# Redesigning a Nanobody Loop by Loop Against a MafI Family Immunity Protein

The target is the MafI family immunity protein from Rathayibacter.

Target sequence: MDKKLQALREQQLSDLLERTIGMMNPDQAQRVTDYLDHGEYALCLDQLAYELSEIDEPLPTNVIQTIVSLGTTMGLDPRSWQVLRSE

Starting nanobody, numbered sequentially from its first residue: QVQLVESGGGLVQAGGSLRLSCAASGFRLRLLDTYWYRQAPGKEREWVAAIYAGDGGTEYADSVKGRFTISRDNAKNTVYLQMNSLKPEDTAVYYCYVKMKSDYWGQGTQVTVSA

Here is the predicted structure of the unmutated complex.
Amino acid sequence: MDKKLQALREQQLSDLLERTIGMMNPDQAQRVTDYLDHGEYALCLDQLAYELSEIDEPLPTNVIQTIVSLGTTMGLDPRSWQVLRSE
Amino acid sequence: QVQLVESGGGLVQAGGSLRLSCAASGFRLRLLDTYWYRQAPGKEREWVAAIYAGDGGTEYADSVKGRFTISRDNAKNTVYLQMNSLKPEDTAVYYCYVKMKSDYWGQGTQVTVSA
Repeated sequence: MDKKLQALREQQLSDLLERTIGMMNPDQAQRVTDYLDHGEYALCLDQLAYELSEIDEPLPTNVIQTIVSLGTTMGLDPRSWQVLRSE
Repeated sequence: QVQLVESGGGLVQAGGSLRLSCAASGFRLRLLDTYWYRQAPGKEREWVAAIYAGDGGTEYADSVKGRFTISRDNAKNTVYLQMNSLKPEDTAVYYCYVKMKSDYWGQGTQVTVSA
């Protein structure tokens, strides 16, 4: 992955995490941020979608749309986010 | 496991300076709003300063504005509180705080400012 794409992925995932981290407990957030800290952006997004799926309440629609858009752009398997429920 | 560990407190004469640190483990402070609170004996815990996620915008209580500076070192996952021109009324236990799904507080560090 070239440096420009790496920087873009870092920014995209950091922005998404800023919007969602308050919805998670620290253990959930740690699992996600560990992937981000090691440059594992696909795993980071997959883990985030999983941790958000564990929340008992619906997610804001814009959060789900951002996950879908980023996952699609990264060419990831949509099974990671298809279970997410919007409000 | 999530931990916030404050350090840097101590005894200092009025007019002096101290630098408090809040080292975090288990999550990245750059993704969270981080707050300093303080609690003096017999008083309620009060907000002192905040540094926000992302670009690191800051905010201060009126009682410390111009004297205290909050900052963050993302590489060290640490938030600082530089306290200058200290006054006896700044004497308190200082706490680092973040809010996720739950509230997370450090154990606190004692700051004592002698006349």

Structures and binding outcomes alike are computed here, not measured, and only experiments could confirm them.

## 1. Phe27Tyr and Leu31Ala

Each round modifies the best design so far, called the parent sequence. Both substitutions here fall in the binder's first loop. Binder Phe27 has no steady contact with the target, while Leu31 packs against target Leu17, Ile21 and Thr33. How does the pair fare?

It scores below the parent sequence, which is kept. The model no longer places the binder with confidence, so no new contacts can be read. A likely factor is that alanine is too small to replace leucine's greasy bulk, though Phe27Tyr may contribute.

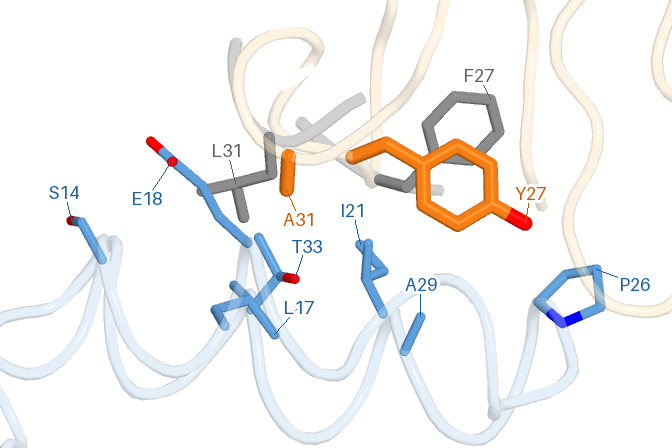
Close-up of Leu31Ala and Phe27Tyr, with the old side chains gray, the new ones orange, and target residues Ser14, Leu17, Glu18, Ile21, Pro26, Ala29 and Thr33 blue. Throughout, dashed lines are the polar contacts of just the one model drawn; only those that persist from model to model count as bonds in the text.

## 2. Tyr104Arg

The third loop ends near binder Tyr104, whose ring rests on target Pro26. This single substitution replaces the ring with a long, positively charged chain.

By the score, the variant is inferior, and the parent sequence stays in place. The predicted pose becomes uncertain. Since nothing else changes, the loss belongs to arginine at this position, perhaps because a charge gains little beside a nonpolar proline.

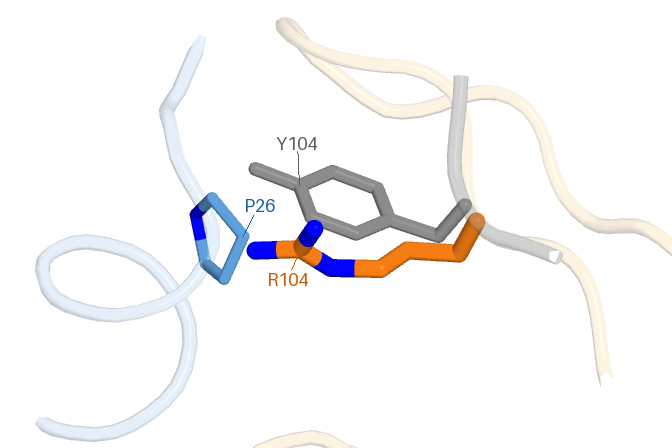
Close-up of Tyr104Arg, with target residue Pro26.

## 3. Gly26Phe and Leu32Val

Binder Gly26, at the start of the first loop, only grazes target Pro26 and Gln30. Further along, Leu32 packs on target Ile21. One substitution adds a large ring; the other trims a greasy side chain slightly.

The result is level with the parent sequence, so neither substitution is carried forward. Val32 still packs on target Ile21, and Phe26 merely brushes Gln30. Valine probably holds its place because it remains nonpolar, while the added ring finds little to grip.

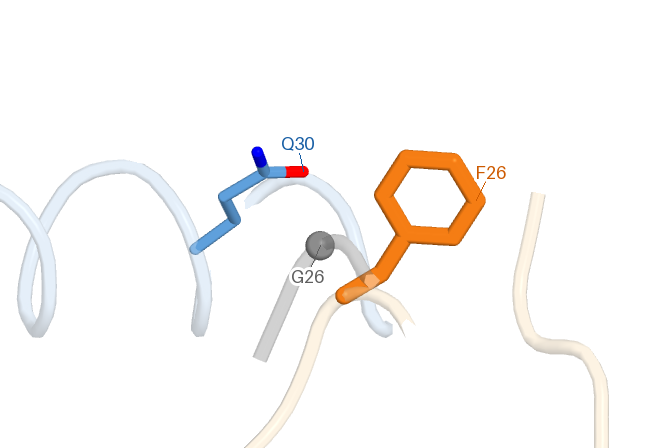
Close-up of Gly26Phe, with target residue Gln30.

## 4. Arg28Tyr and Lys101Glu

Binder Arg28, in the first loop, forms a salt bridge with target Asp37. In the third loop, Lys101 pairs backbone to backbone with target Gly22 and Met24, and its side chain lies against Met24. The substitutions remove one positive charge and reverse another.

This pair scores below the parent sequence, which remains the starting point. No trustworthy pose emerges. Tyrosine cannot replace the salt bridge to Asp37, which may explain part of the drop; the share due to Lys101Glu cannot be separated.

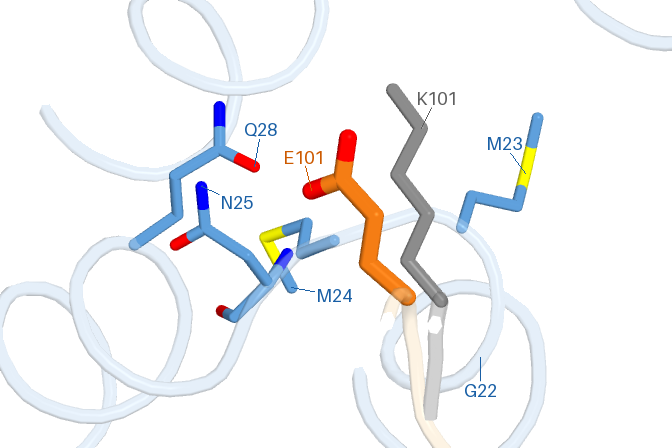
Close-up of Lys101Glu, with the variant laid onto the earlier design's pose and target residues Gly22, Met23, Met24, Asn25 and Gln28.

## 5. Phe27Met and Leu31Glu

Binder Phe27 still lacks a steady partner, and Leu31 still sits against target Leu17, Ile21 and Thr33. Methionine keeps position 27 nonpolar, whereas glutamate brings a negative charge to position 31.

The double variant is inferior by the score and is set aside. Its interface is not confidently modelled. A plausible reason is that glutamate puts its charge among nonpolar residues and near the target's own acidic Glu18.

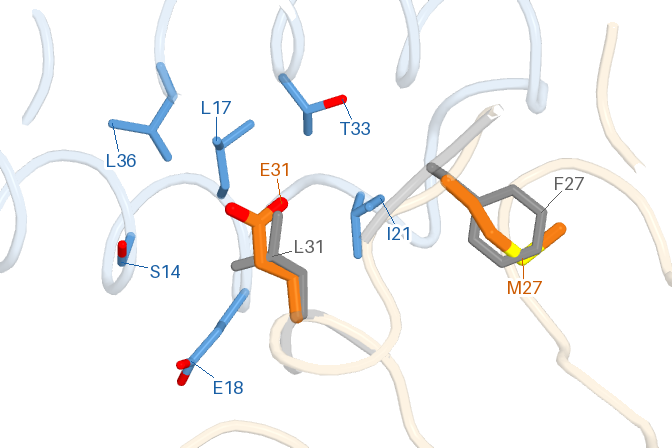
Close-up of Leu31Glu and Phe27Met, with the variant laid onto the earlier design's pose and target residues Ser14, Leu17, Glu18, Ile21, Thr33 and Leu36.

## 6. Leu31Val and Met100Tyr

Here a first-loop change meets a third-loop change. Binder Leu31 packs on target Leu17, Ile21 and Thr33; Met100 packs on target Ile21 and Pro26. Valine is a shorter nonpolar residue, and tyrosine is a bulkier one with a polar hydroxyl.

Scoring places the pair below the parent sequence, which is retained. The binding pose is again unclear. Both swaps alter side-chain size at packed positions, a possible cause, but the round cannot say which matters more.

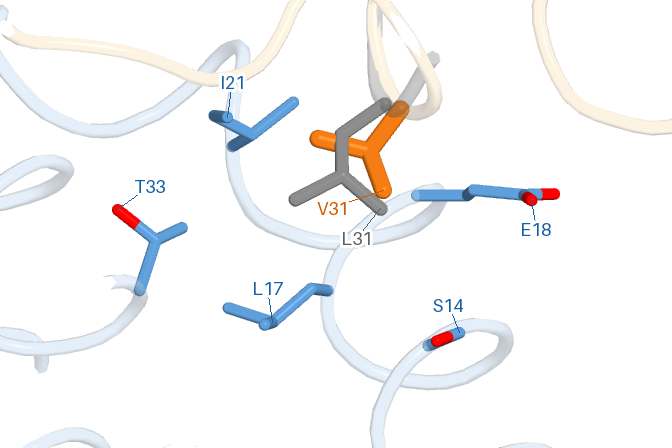
Close-up of Leu31Val, with the variant laid onto the earlier design's pose and target residues Ser14, Leu17, Glu18, Ile21 and Thr33.

## 7. Gly26His and Leu31Ser

Binder Gly26 makes only passing contact with target Pro26 and Gln30, while Leu31 keeps its packing on target Leu17, Ile21 and Thr33. Histidine adds a ring at the first position; serine leaves a small polar group at the second.

The parent sequence survives, as this variant scores below it. The model offers no dependable contacts. Serine is probably too short to recover what leucine buries, although histidine at position 26 could also be at fault.

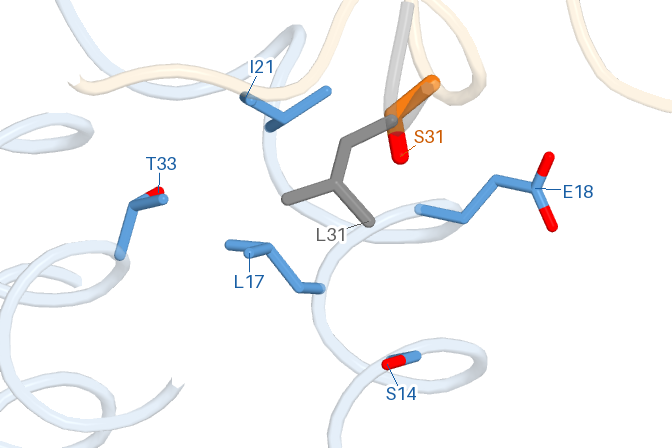
Close-up of Leu31Ser, with target residues Ser14, Leu17, Glu18, Ile21 and Thr33.

## 8. Leu31Gln

Position 31 now changes alone. Leucine's contacts are with target Leu17, Ile21 and Thr33; glutamine is similar in length but carries a polar, uncharged end.

This variant scores above the parent sequence and replaces it. Gln31 hydrogen-bonds to both the side chain and the backbone of target Ser14, and packs on Leu17 and Glu18. Elsewhere, binder Val2 reaches target Gln30, and Arg28 gains a salt bridge with Glu10 and packing on Leu36. Glutamine likely succeeds by combining reach with hydrogen bonding, without glutamate's negative charge.

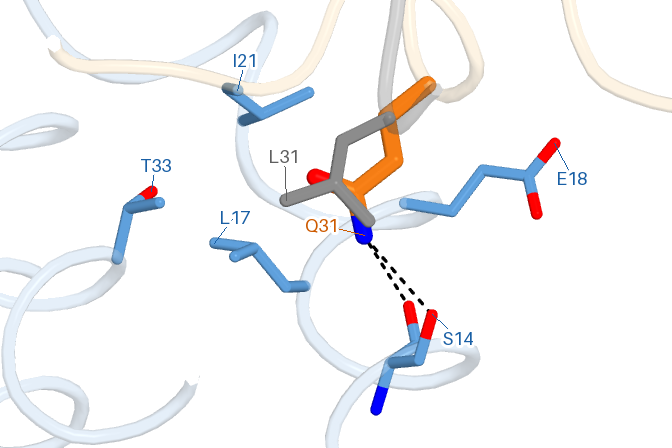
Close-up of Leu31Gln, with target residues Ser14, Leu17, Glu18, Ile21 and Thr33.

## 9. Gly26Gln and Lys101His

In the new parent sequence, binder Gly26 skims target Ala29, Gln30 and Thr33. Lys101 keeps its backbone pairing with target Gly22 and Met24 and packs on Met23 and Met24.

The double variant scores far below the parent sequence and is not kept. No confident arrangement is predicted. The contacts do not settle the cause: histidine may lose some of lysine's packing, but the long glutamine at position 26 changes at the same time.

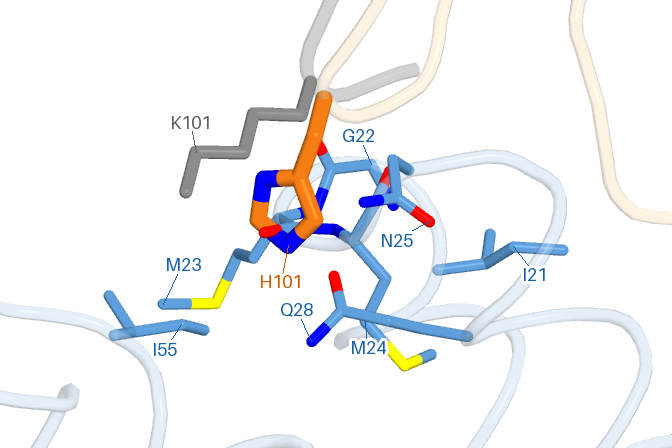
Close-up of Lys101His, with the variant laid onto the earlier design's pose and target residues Ile21, Gly22, Met23, Met24, Asn25, Gln28 and Ile55.

## 10. Arg30Lys and Met100Glu

Binder Arg30 lightly touches target Ser14 and Glu18, and Met100 packs on target Ile21 and Pro26. Lysine preserves a positive charge; glutamate exchanges a greasy side chain for a negative one.

By a wide margin, the pair is inferior by the score, leaving the parent sequence unchanged. The modelled pose is unreliable. The likelier culprit is glutamate, whose charge suits neither Ile21 nor Pro26, but the two effects are not isolated.

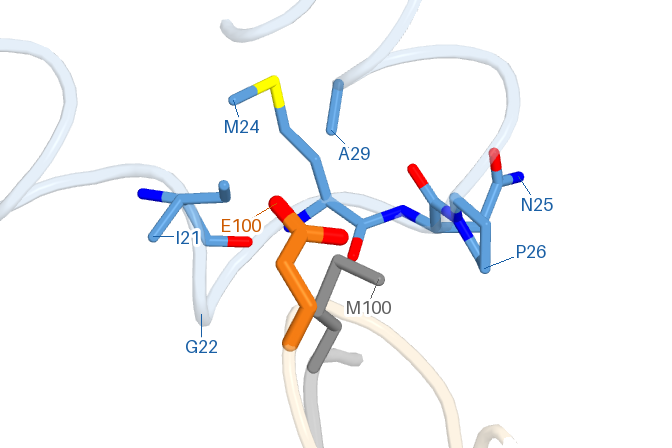
Close-up of Met100Glu, with the variant laid onto the earlier design's pose and target residues Ile21, Gly22, Met24, Asn25, Pro26 and Ala29.

## 11. Leu32Phe and Met100Leu

Two nonpolar residues give way to two others. Binder Leu32 packs on target Ile21, and Met100 covers target Ile21 and Pro26.

The outcome falls far below the parent sequence, which carries on. The model cannot settle the complex. Because both new residues are still nonpolar, greasiness alone does not explain the loss; a poorer match in size or shape is a reasonable inference.

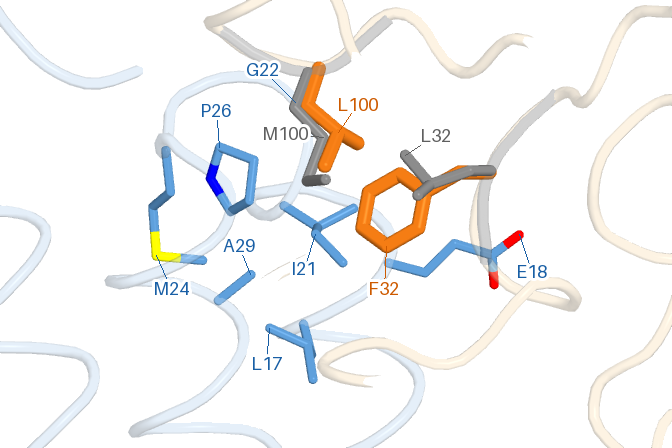
Close-up of Met100Leu and Leu32Phe, with the variant laid onto the earlier design's pose and target residues Leu17, Glu18, Ile21, Gly22, Met24, Pro26 and Ala29.

## 12. Arg30Lys and Gln31Trp

These neighbors sit in the first loop. Binder Arg30 has only light contact with target Ser14 and Glu18. Gln31 hydrogen-bonds to Ser14 and packs on Leu17 and Glu18. Tryptophan would trade that polar end for a large aromatic surface.

The pair is superior by the score and becomes the parent sequence. Trp31 packs on target Ser14, Leu17, Thr33 and Leu36, while Lys30 has no steady contact. Binder Phe27 now packs on Ile21 and Ala29, but Val2 loses Gln30, and Arg28 loses Glu10 and Leu36. Tryptophan's broad surface probably helps offset these losses, though the pair is not tested separately.

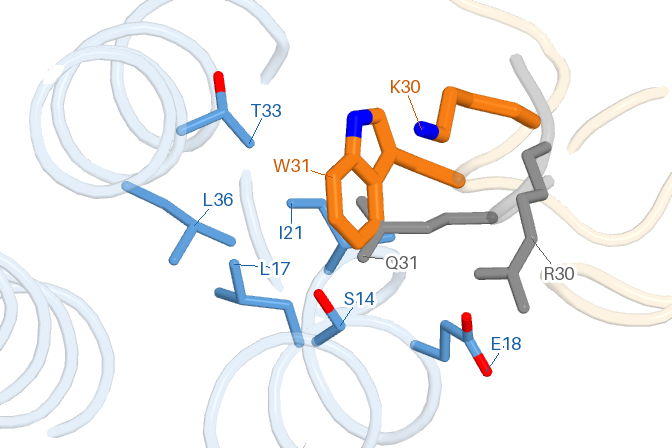
Close-up of Gln31Trp and Arg30Lys, with target residues Ser14, Leu17, Glu18, Ile21, Thr33 and Leu36.

## 13. Gly54Gln and Tyr104Leu

Binder Gly54, in the second loop, grazes target Glu18. Tyr104, in the third, packs on target Pro26. The first substitution adds a polar chain, and the second removes an aromatic ring.

Together they score far above the parent sequence and are carried forward. Yet Gln54 still only grazes Glu18, and Leu104 has no steady contact. The gains lie elsewhere: binder Val2 packs on Gln30, the backbone of Gly26 hydrogen-bonds to Thr33, and Arg28 regains its salt bridge with Glu10. Phe27 loses Ala29, and Ala53 loses its packing on Glu18. The direct contacts do not explain so large a gain, nor which substitution drives it.

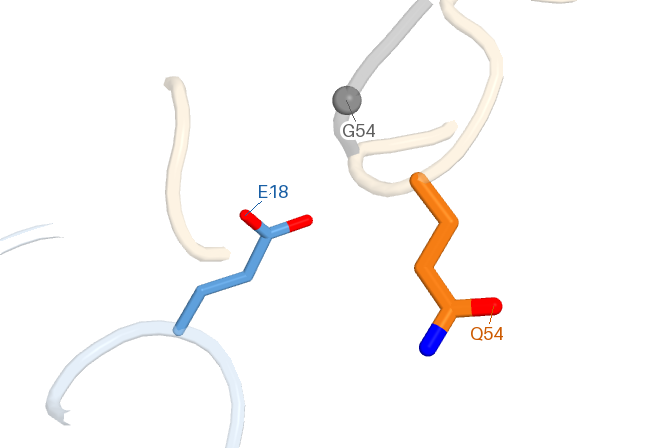
Close-up of Gly54Gln, with the old binder laid onto the new pose and target residue Glu18.

## 14. Phe27His and Lys101Trp

Binder Phe27 lightly touches target Ile21 and Thr33. Lys101 pairs through its backbone with target Gly22 and Met24, and packs on Met23, Met24 and Asn25.

The variant scores far below the parent sequence, which is retained. Its pose cannot be trusted. Tryptophan's bulk may disturb the close approach at position 101, but histidine is also more polar than phenylalanine, so the blame remains shared.

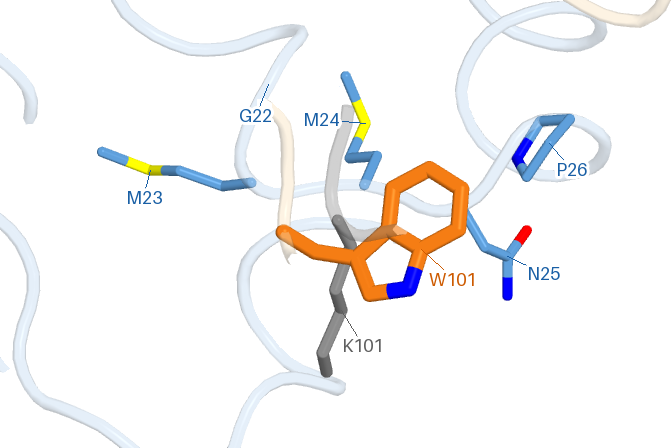
Close-up of Lys101Trp, with target residues Gly22, Met23, Met24, Asn25 and Pro26.

## 15. Phe27Tyr and Ala53Leu

Binder Phe27 makes light contact with target Ile21 and Thr33, and Ala53, in the second loop, touches Glu18 just as lightly. Both replacements are larger.

Despite the added size, the pair is far inferior by the score and is dropped. Tyr27 packs on target Ala29 and Gln30, Leu53 packs on Ser14, Leu17 and Glu18, and Trp31 hydrogen-bonds to Asp37. But the binder shifts: Val2 loses Gln30, Gly26 loses its backbone bond to Thr33, and Arg28 loses Glu10. Binder Asp33 also ends up close to target Glu18, where like charges should repel, a likely part of the penalty.

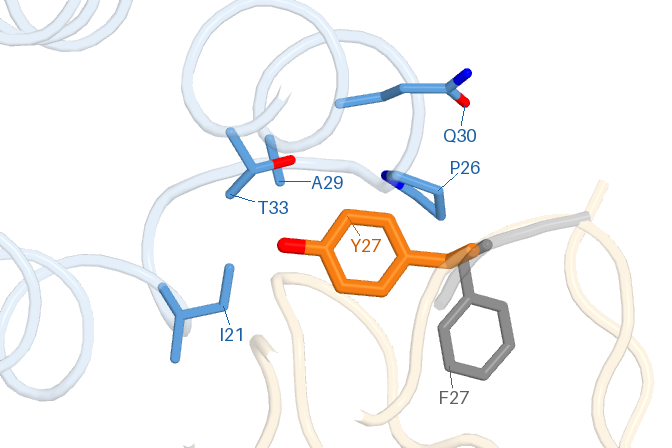
Close-up of Phe27Tyr, with the old binder laid onto the new pose and target residues Ile21, Pro26, Ala29, Gln30 and Thr33.

## 16. Arg28Lys and Met100Trp

Binder Arg28 forms salt bridges with target Glu10 and Asp37 and packs on Leu36. Met100 packs on target Ile21, Pro26 and Ala29. Lysine keeps the positive charge; tryptophan greatly enlarges the nonpolar side chain.

The score lands far below that of the parent sequence, which stands. No clear interface is predicted. Tryptophan may be too large for methionine's place, but lysine may also be a weaker substitute for arginine, and the pair leaves this open.

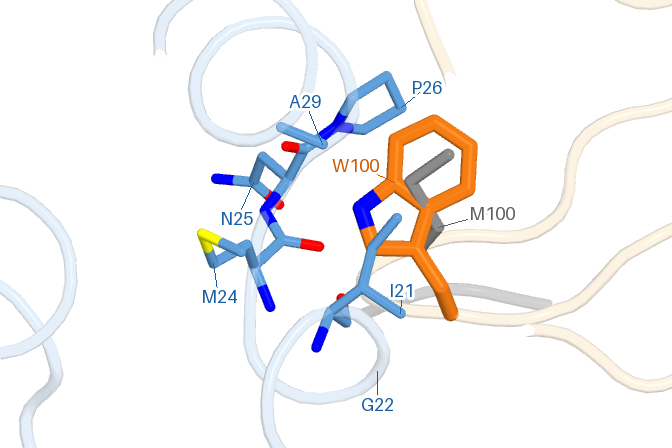
Close-up of Met100Trp, with the variant laid onto the earlier design's pose and target residues Ile21, Gly22, Met24, Asn25, Pro26 and Ala29.

## The final design

The overall best is the design from round 13, which scores far above the start. It carries Arg30Lys, Leu31Trp, Gly54Gln and Tyr104Leu.

Final sequence: QVQLVESGGGLVQAGGSLRLSCAASGFRLKWLDTYWYRQAPGKEREWVAAIYAQDGGTEYADSVKGRFTISRDNAKNTVYLQMNSLKPEDTAVYYCYVKMKSDLWGQGTQVTVSA

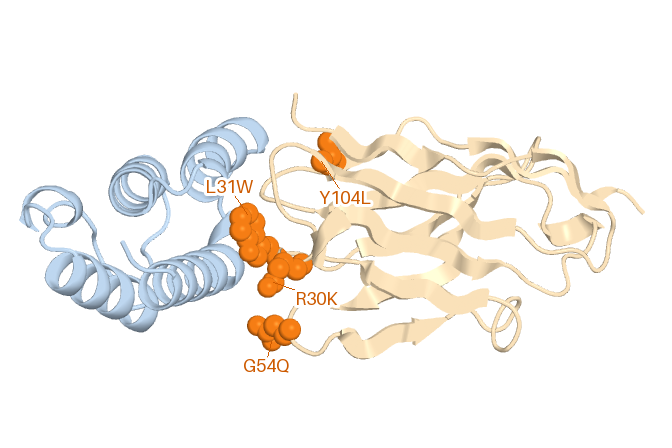
The whole final complex, with the target pale blue, the binder pale orange, and the side chains that differ from the start shown as orange spheres.

## What this target wants from a binder

The predictions favor a large side chain at binder position 31 that can cover target Leu17 and its neighbors. Glutamine improves on leucine alone, and tryptophan improves further alongside Arg30Lys. In the final model, Trp31 also hydrogen-bonds to Ser14. Alanine, serine, valine and glutamate all appear in losing pairs, so small or negatively charged residues look unpromising there.

Arginine is favored at position 28, where it faces the acidic Glu10 and Asp37; tyrosine and lysine both appear in losing pairs. Position 100 favors methionine against Ile21, Pro26 and Ala29, as every pair replacing it loses. Lysine is the safer choice at 101, whose backbone pairs with Gly22 and Met24. A nonpolar residue at 32 suits Ile21, though valine only holds level and phenylalanine appears in a losing pair.

Around these anchors, the predictions favor keeping Phe27 and Ala53, and avoiding arginine at 104. Gly26 is best left alone: phenylalanine brings no gain, and histidine and glutamine appear in losing pairs. Gln54 and Leu104 are favored together, for reasons their own contacts do not reveal.